Side-chain swaps in a nanobody against a bacterial DUF4258 protein

The target is a bacterial DUF4258 domain-containing protein: MIKPEELRKLCTDDTIYLTQHYLLRMRERGIKYQDIKTVLLNGDIIEQYEDDTPFPSCLVMGLTISGKFLHVVCGIGNGLIHVITAYYPSLDKFEDDYKTRKGR

The starting binder is a nanobody (VHH): QWQLVESGGGLVQAGGSLRLSCTASGFTVSDHDMGWYRQTAGNEREWVAFIFGYGQTAYADSVKGRFTISRDNAKNTVYLQMNSLKPEDTAVYYCATKVSRGHDDGSWGQGTPVTVSS

Residues are numbered sequentially along each chain, not by an antibody scheme. The binder's CDR1 loop lies against target Tyr17 and the helical residues Gln20 and His21. CDR2 reaches target Tyr17, Pro54, Phe55, Asn78, Leu80 and His82, while the binder's framework Trp47 rests on target Thr53 and Pro54. CDR3 meets target Asp52 and the strand residues Tyr49, Ile84 and Tyr87. All structures and outcomes here are computed predictions, untested by experiment. Each variant is made from, and compared with, the best design so far, called the incumbent.

The first swap is Phe52→Met in CDR2, where the binder's ring lies against target Pro54, Phe55 and His82. Predicted affinity is lower. The model cannot place this variant reliably, so there are no new contacts to read, but a flexible chain may be a poor substitute for a flat ring.

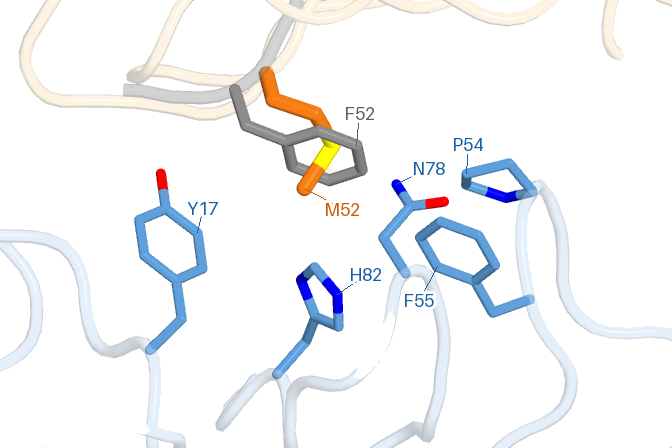
Phe52→Met, with the old side chain in gray, the new one in orange, and target Tyr17, Pro54, Phe55, Asn78 and His82 in blue. Throughout, dashed lines are the polar contacts of just the one model drawn; the text counts only contacts that most of the models share.

In CDR3, His103→Asp replaces a side chain that rests on target Tyr87. The variant outperforms the start in silico and becomes the incumbent. The aspartate forms salt bridges with the target's helical Arg25 and Arg29, suggesting that a negative charge near these arginines is worth more than the earlier ring contact.

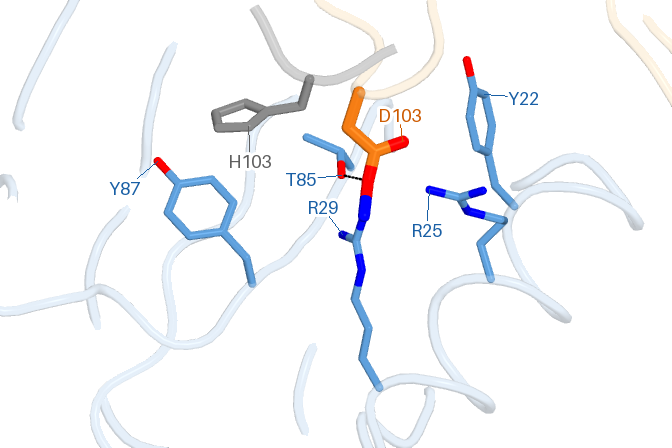
His103→Asp with target Tyr22, Arg25, Arg29, Thr85 and Tyr87.

Gln56→Leu removes a CDR2 amide that touches and hydrogen-bonds to target Asn78. Predicted affinity is about the same, and the glutamine stays. Leucine contacts target Phe55 and Asn78; elsewhere, binder Lys98 gains a hydrogen bond to the backbone of target Thr53, and binder Tyr54 loses one to Asn78. The gains and losses appear to cancel.

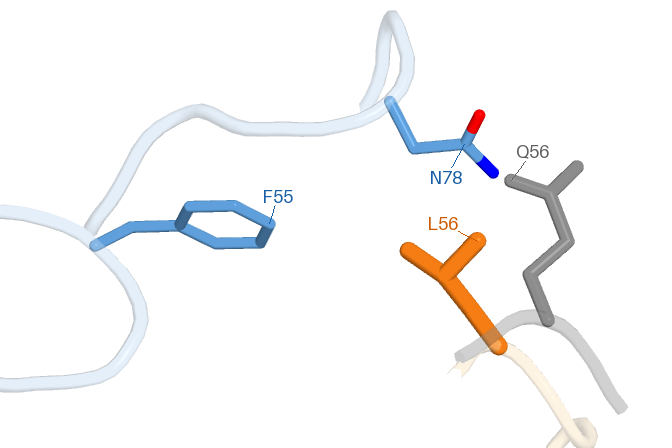
Gln56→Leu beside target Phe55 and Asn78.

Ala58→Ile enlarges a CDR2 residue that only grazes target Pro54. By the model, the variant is about as likely to bind as the incumbent, which stands. Isoleucine makes fuller contact with target Pro54 and reaches Phe55, but extra nonpolar surface here seems to add little.

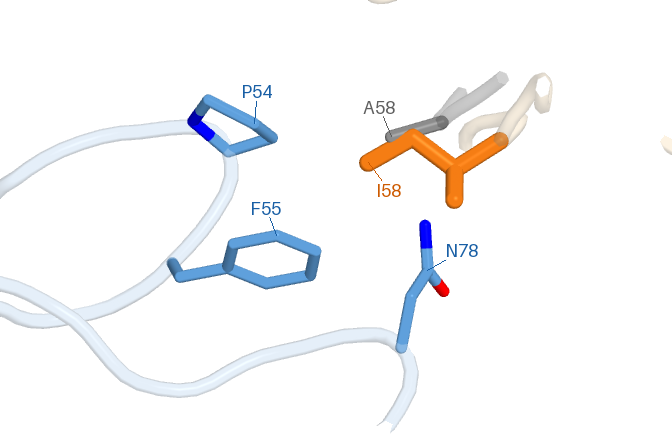
Ala58→Ile near target Pro54, Phe55 and Asn78.

Phe52→Met is now made in the binder carrying Asp103, again replacing the ring that meets target Pro54, Phe55 and His82. It underperforms in silico. Methionine keeps the first two contacts but not His82. Binder Tyr54 also loses its hydrogen bond to His82, and binder Asp33 its packing against target Tyr17. New contacts from binder Phe50 and Lys98 do not make up the difference, so the ring may help seat its neighbors as well as itself.

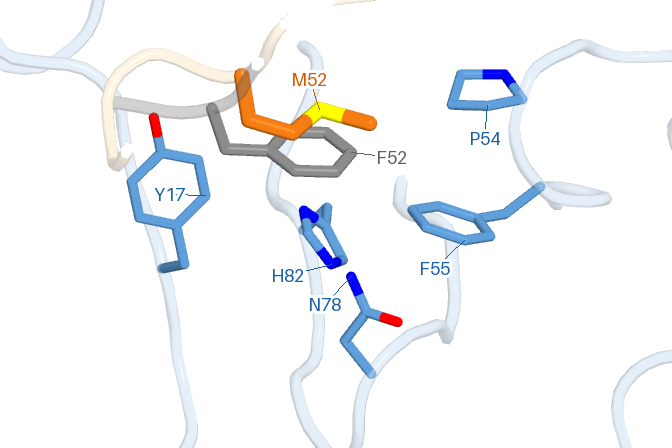
Phe52→Met among target Tyr17, Pro54, Phe55, Asn78 and His82.

Arg101→Pro changes a CDR3 residue that touches target Tyr49, Asp52 and Val73 and forms a salt bridge with that aspartate. Predicted affinity hardly moves, and the arginine is retained. Proline still meets Tyr49 and Asp52, while binder Lys98 takes up a salt bridge to Asp52 and a hydrogen bond to the backbone of target Thr53. The lysine plausibly covers for the missing charge.

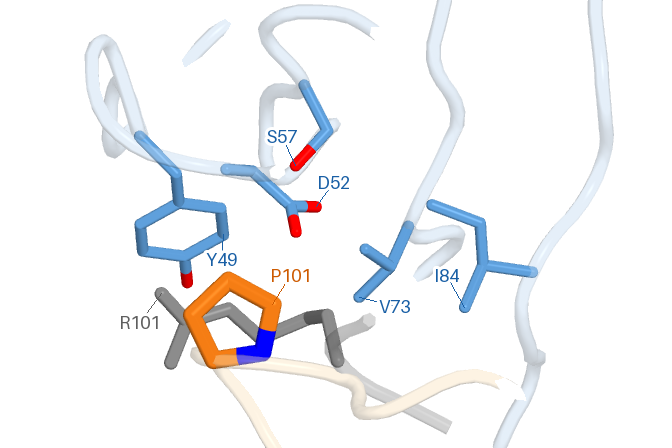
Arg101→Pro with target Tyr49, Asp52, Ser57, Val73 and Ile84.

Gly53→Glu adds a side chain where the CDR2 backbone hydrogen-bonds to target Tyr17. The variant is far less likely to bind, by the model, and no dependable arrangement of the complex emerges. Glycine permits close approach and unusual backbone angles, and a long, charged residue could interfere with either.

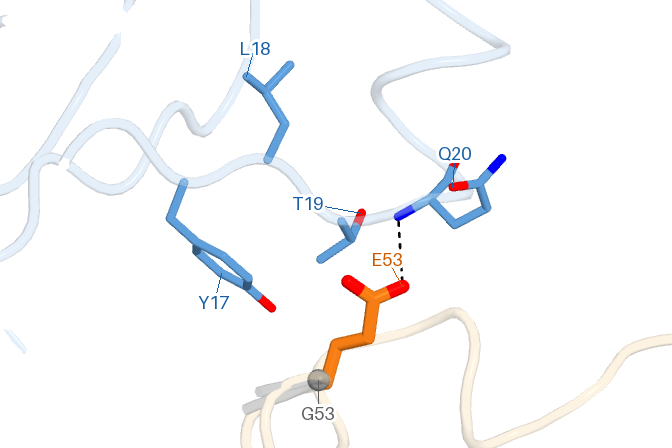
Gly53→Glu beside target Tyr17, Leu18, Thr19 and Gln20.

Phe50→Val shrinks a CDR2 side chain that leans on target Pro54. Predicted affinity is higher, and Val50 joins Asp103 in the incumbent. Valine touches the same proline, so the contacts do not explain the gain. A smaller nonpolar group may simply fit more easily against this target loop.

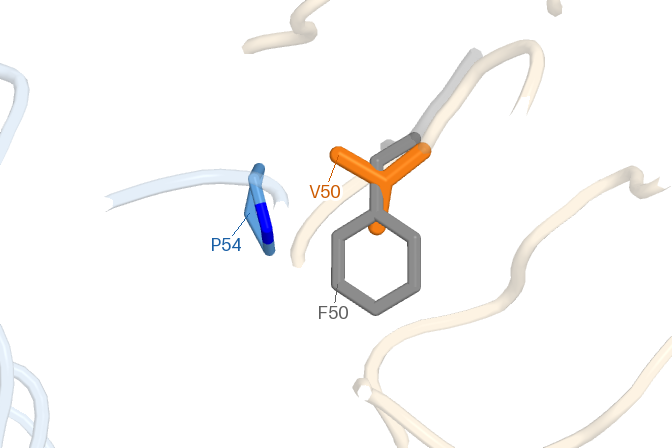
Phe50→Val next to target Pro54.

Arg101→Val takes away the binder arginine that lies along target Tyr49 and Val73 and pairs with target Asp52. The variant ties with the incumbent in silico and is not carried forward. Valine contacts Tyr49 and Asp52, with a backbone hydrogen bond to the latter, and binder Ser100 settles against target Ile84. As with proline, the arginine's salt bridge looks replaceable.

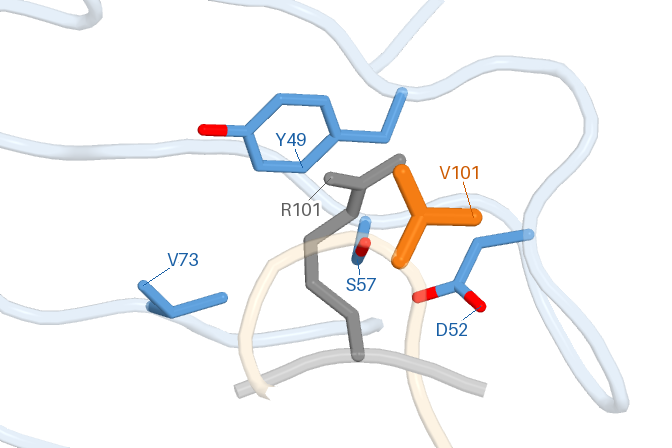
Arg101→Val with target Tyr49, Asp52, Ser57 and Val73.

In CDR1, Asp33→Val puts a branched hydrocarbon in place of a carboxylate that sits against target Tyr17 and hydrogen-bonds to it. Predicted affinity is much lower, and the model is unsure where the binder sits. Valine's side chain cannot accept a hydrogen bond, which probably leaves the tyrosine without an important partner.

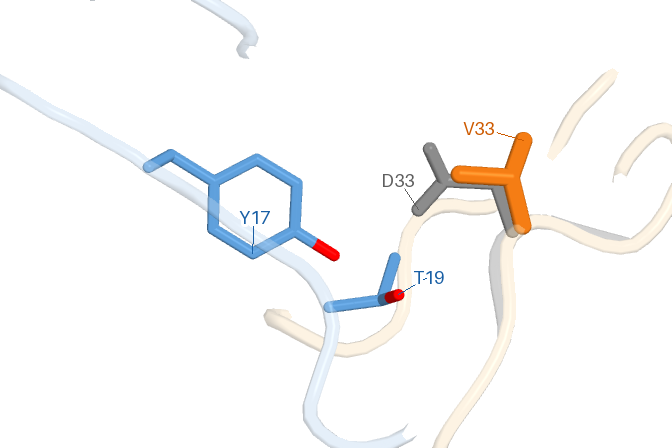
Asp33→Val, with the variant overlaid on the earlier design's pose, near target Tyr17 and Thr19.

Asp33→Gly removes that same binder side chain, the partner of target Tyr17, altogether. This variant underperforms by a wide margin in silico and also lacks a trustworthy placement. Since glycine adds no bulk, the simplest reading of both swaps is that the aspartate's polar contact is what is missed.

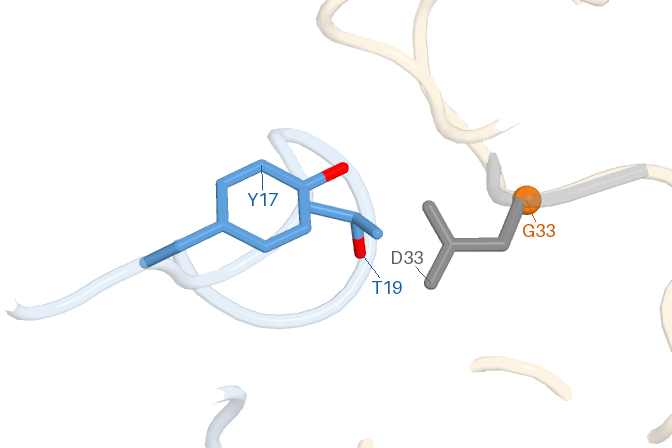
Asp33→Gly, with the variant superimposed on the earlier design's pose, beside target Tyr17 and Thr19.

Phe52→Asn brings a small amide to the binder position that faces target Pro54, Phe55 and His82. By the model, binding is far less likely, with no well-defined complex. Methionine at least kept some nonpolar bulk, whereas asparagine offers neither that nor a ring, which may account for the larger penalty.

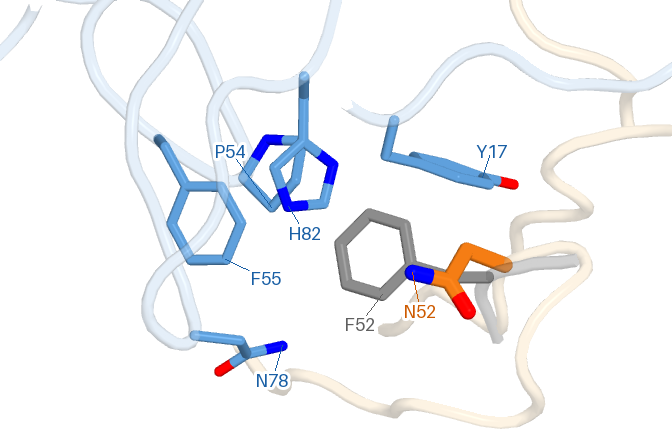
Phe52→Asn, with the variant placed on the earlier design's pose, among target Tyr17, Pro54, Phe55, Asn78 and His82.

Asp105→Glu lengthens an acidic CDR3 residue that has no consistent contact with the target. Predicted affinity is essentially unchanged, and the aspartate remains. Glutamate finds no lasting partner either, as might be expected of so conservative a swap. Binder Asp103 recovers a salt bridge with target Arg25 that the incumbent lacks, without evident benefit.

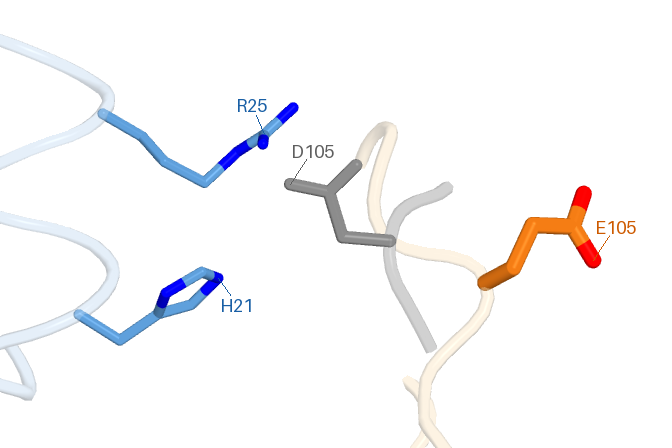
Asp105→Glu with target His21 and Arg25.

Gly102→Tyr places a large ring at a CDR3 position that only brushes target Ile84 and Thr85. The variant outperforms the incumbent in silico and replaces it. The tyrosine lies against target Tyr49 and Asp52, while binder Arg101 gives up its Tyr49 contact and its salt bridge. Binder Ser100 now hydrogen-bonds to target Asp52 and touches Ile84, and binder Asp33 reaches target Thr19. The likely gain comes from covering surface that glycine cannot, perhaps with a steadier loop.

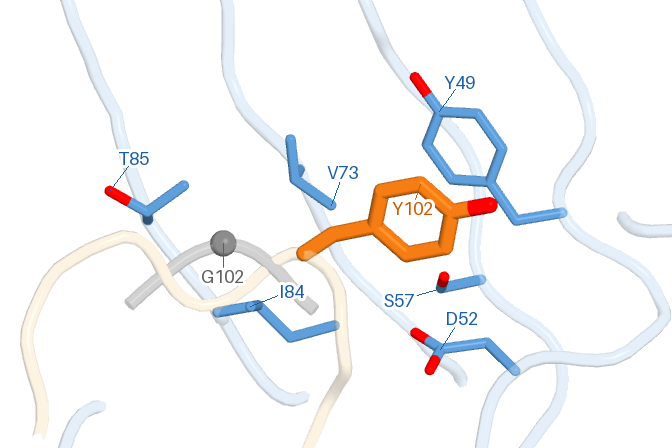
Gly102→Tyr among target Tyr49, Asp52, Val73, Ile84 and Thr85.

Tyr102→Leu exchanges the binder's new ring, which rests on target Tyr49 and Asp52, for an aliphatic group. The two designs are about equally likely to bind, by the model, and tyrosine is kept. Leucine holds both contacts and adds target Val73. Hydrophobic bulk, aromatic or not, appears to be what suits this spot.

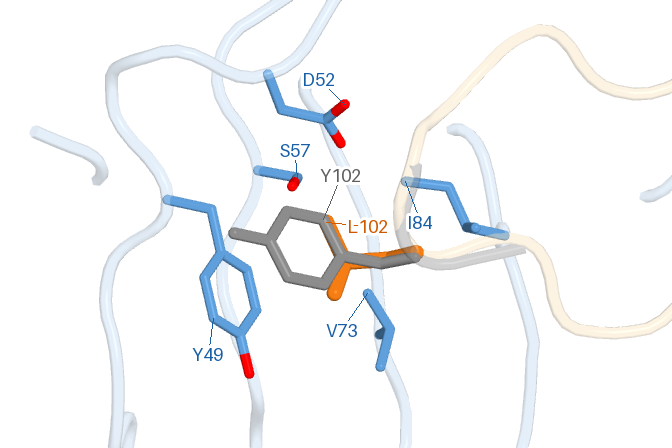
Tyr102→Leu with target Tyr49, Asp52, Ser57, Val73 and Ile84.

Tyr54→Phe deletes the hydroxyl of a CDR2 residue that nestles against target Tyr17, Leu80 and His82 and hydrogen-bonds to Asn78 and His82. Predicted affinity is lower. Phenylalanine preserves the packing but makes neither hydrogen bond, which points fairly directly to a contribution from the hydroxyl.

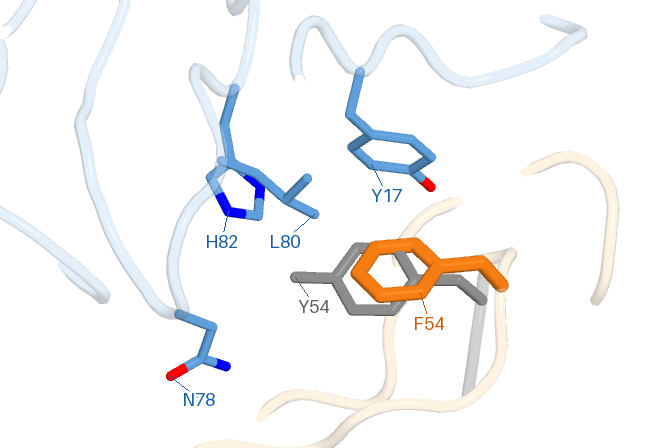
Tyr54→Phe amid target Tyr17, Asn78, Leu80 and His82.

Asp31→Asn neutralizes a CDR1 residue that touches target Gln20 and makes backbone-to-backbone hydrogen bonds with Gln20 and His21. The variant performs on a par with the incumbent in silico and is set aside. Asparagine keeps the Gln20 packing and the bond to His21. Because the hydrogen bonding here runs through the main chain, the charge probably matters little.

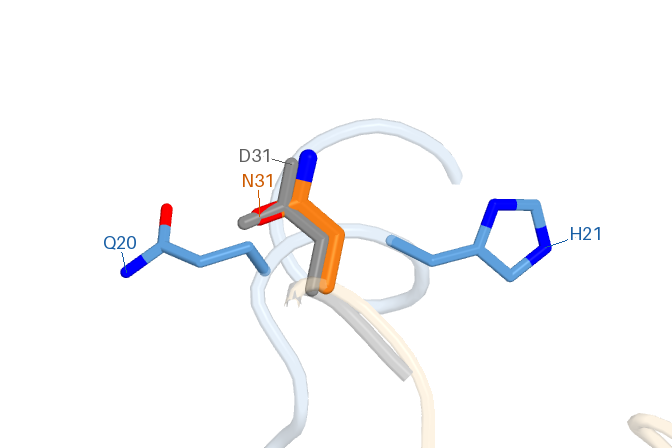
Asp31→Asn beside target Gln20 and His21.

Tyr54→Trp enlarges the binder ring that contacts target Tyr17, Leu80 and His82 and hydrogen-bonds to Asn78 and His82. Predicted affinity is far lower. Tryptophan packs against the same residues without those bonds; in addition, binder Gln56 loses its hydrogen bond to target Asn78, and binder Asp104 its bond to target Tyr22. The bigger ring may shift the binder, compounding the loss seen with phenylalanine.

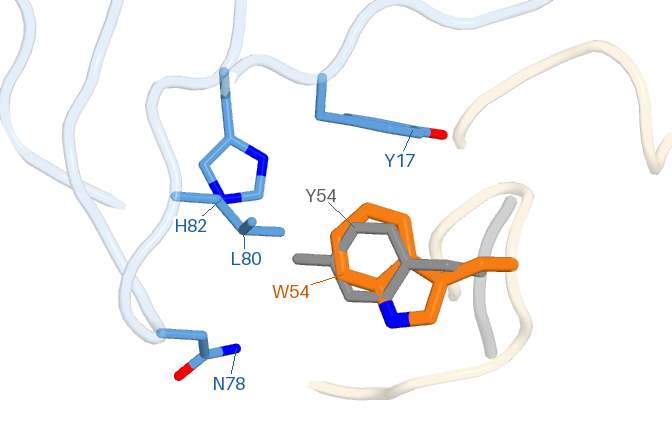
Tyr54→Trp with target Tyr17, Asn78, Leu80 and His82.

Asp103→Gly strips a CDR3 side chain that, in the present incumbent, touches and hydrogen-bonds to target Tyr22. The variant is less likely to bind, by the model. Glycine holds no persistent contact, binder Asp104 no longer packs against target Thr85, and binder Asp105 loses a backbone hydrogen bond to Tyr22. The aspartate seems both to engage the target helix and to organize its neighbors, although its modelled partners vary between designs.

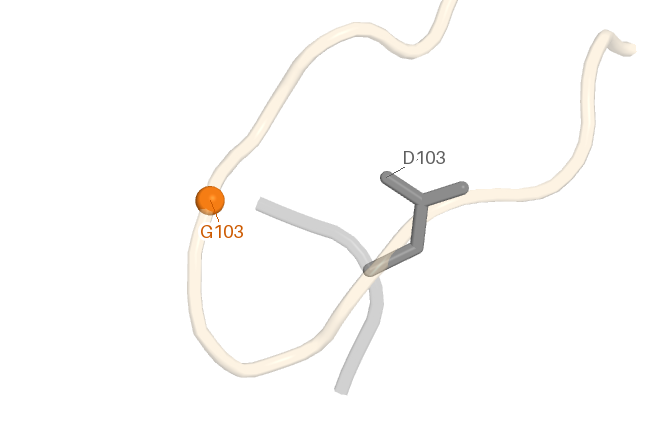
Asp103→Gly, with the old binder overlaid on the new pose and no target residue near enough to be drawn.

The best design overall carries His103→Asp, Phe50→Val and Gly102→Tyr. Its predicted affinity is far higher than that of the start, and the model is confident of its interface.

Its sequence is: QWQLVESGGGLVQAGGSLRLSCTASGFTVSDHDMGWYRQTAGNEREWVAVIFGYGQTAYADSVKGRFTISRDNAKNTVYLQMNSLKPEDTAVYYCATKVSRYDDDGSWGQGTPVTVSS

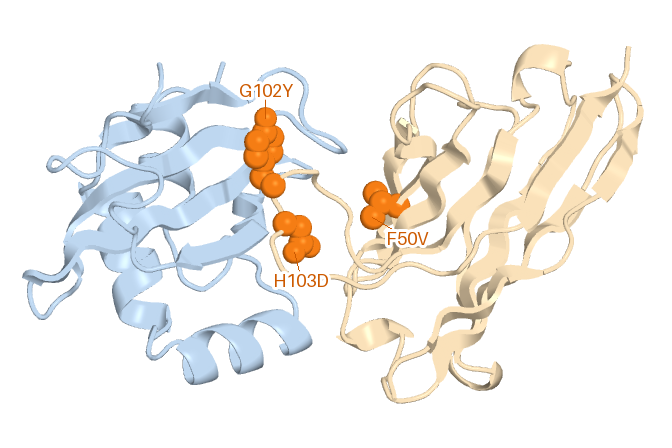
The whole final complex, with the target in pale blue, the binder in pale orange, and side chains that differ from the start as orange spheres.

Against this target, the predictions favor a binder that keeps a closely fitted core in CDR1 and CDR2. Binder Asp33 and the backbone of Gly53 hydrogen-bond to target Tyr17. Binder Phe52 supplies an aromatic ring for target Pro54, Phe55 and His82, and binder Tyr54 combines ring packing with a hydroxyl for target Asn78 and His82. Every swap tried at these positions lowers predicted affinity. The changes most to avoid are removing the carboxylate at 33, putting a small polar group at 52, adding a long charged side chain at 53 and enlarging the ring at 54.

Around that core, the model prefers a compact nonpolar residue at binder position 50 against target Pro54, a bulky one such as tyrosine or leucine at binder 102 against target Tyr49 and Asp52, and aspartate at binder 103. In the best design, the binder's acidic run from Asp103 to Asp105 engages target Tyr22, with Asp104 pairing with target Arg29 and Asp105 with target Arg25. Binder positions 31, 56, 58, 101 and 105 tolerate the swaps tried, but show no predicted gain from them.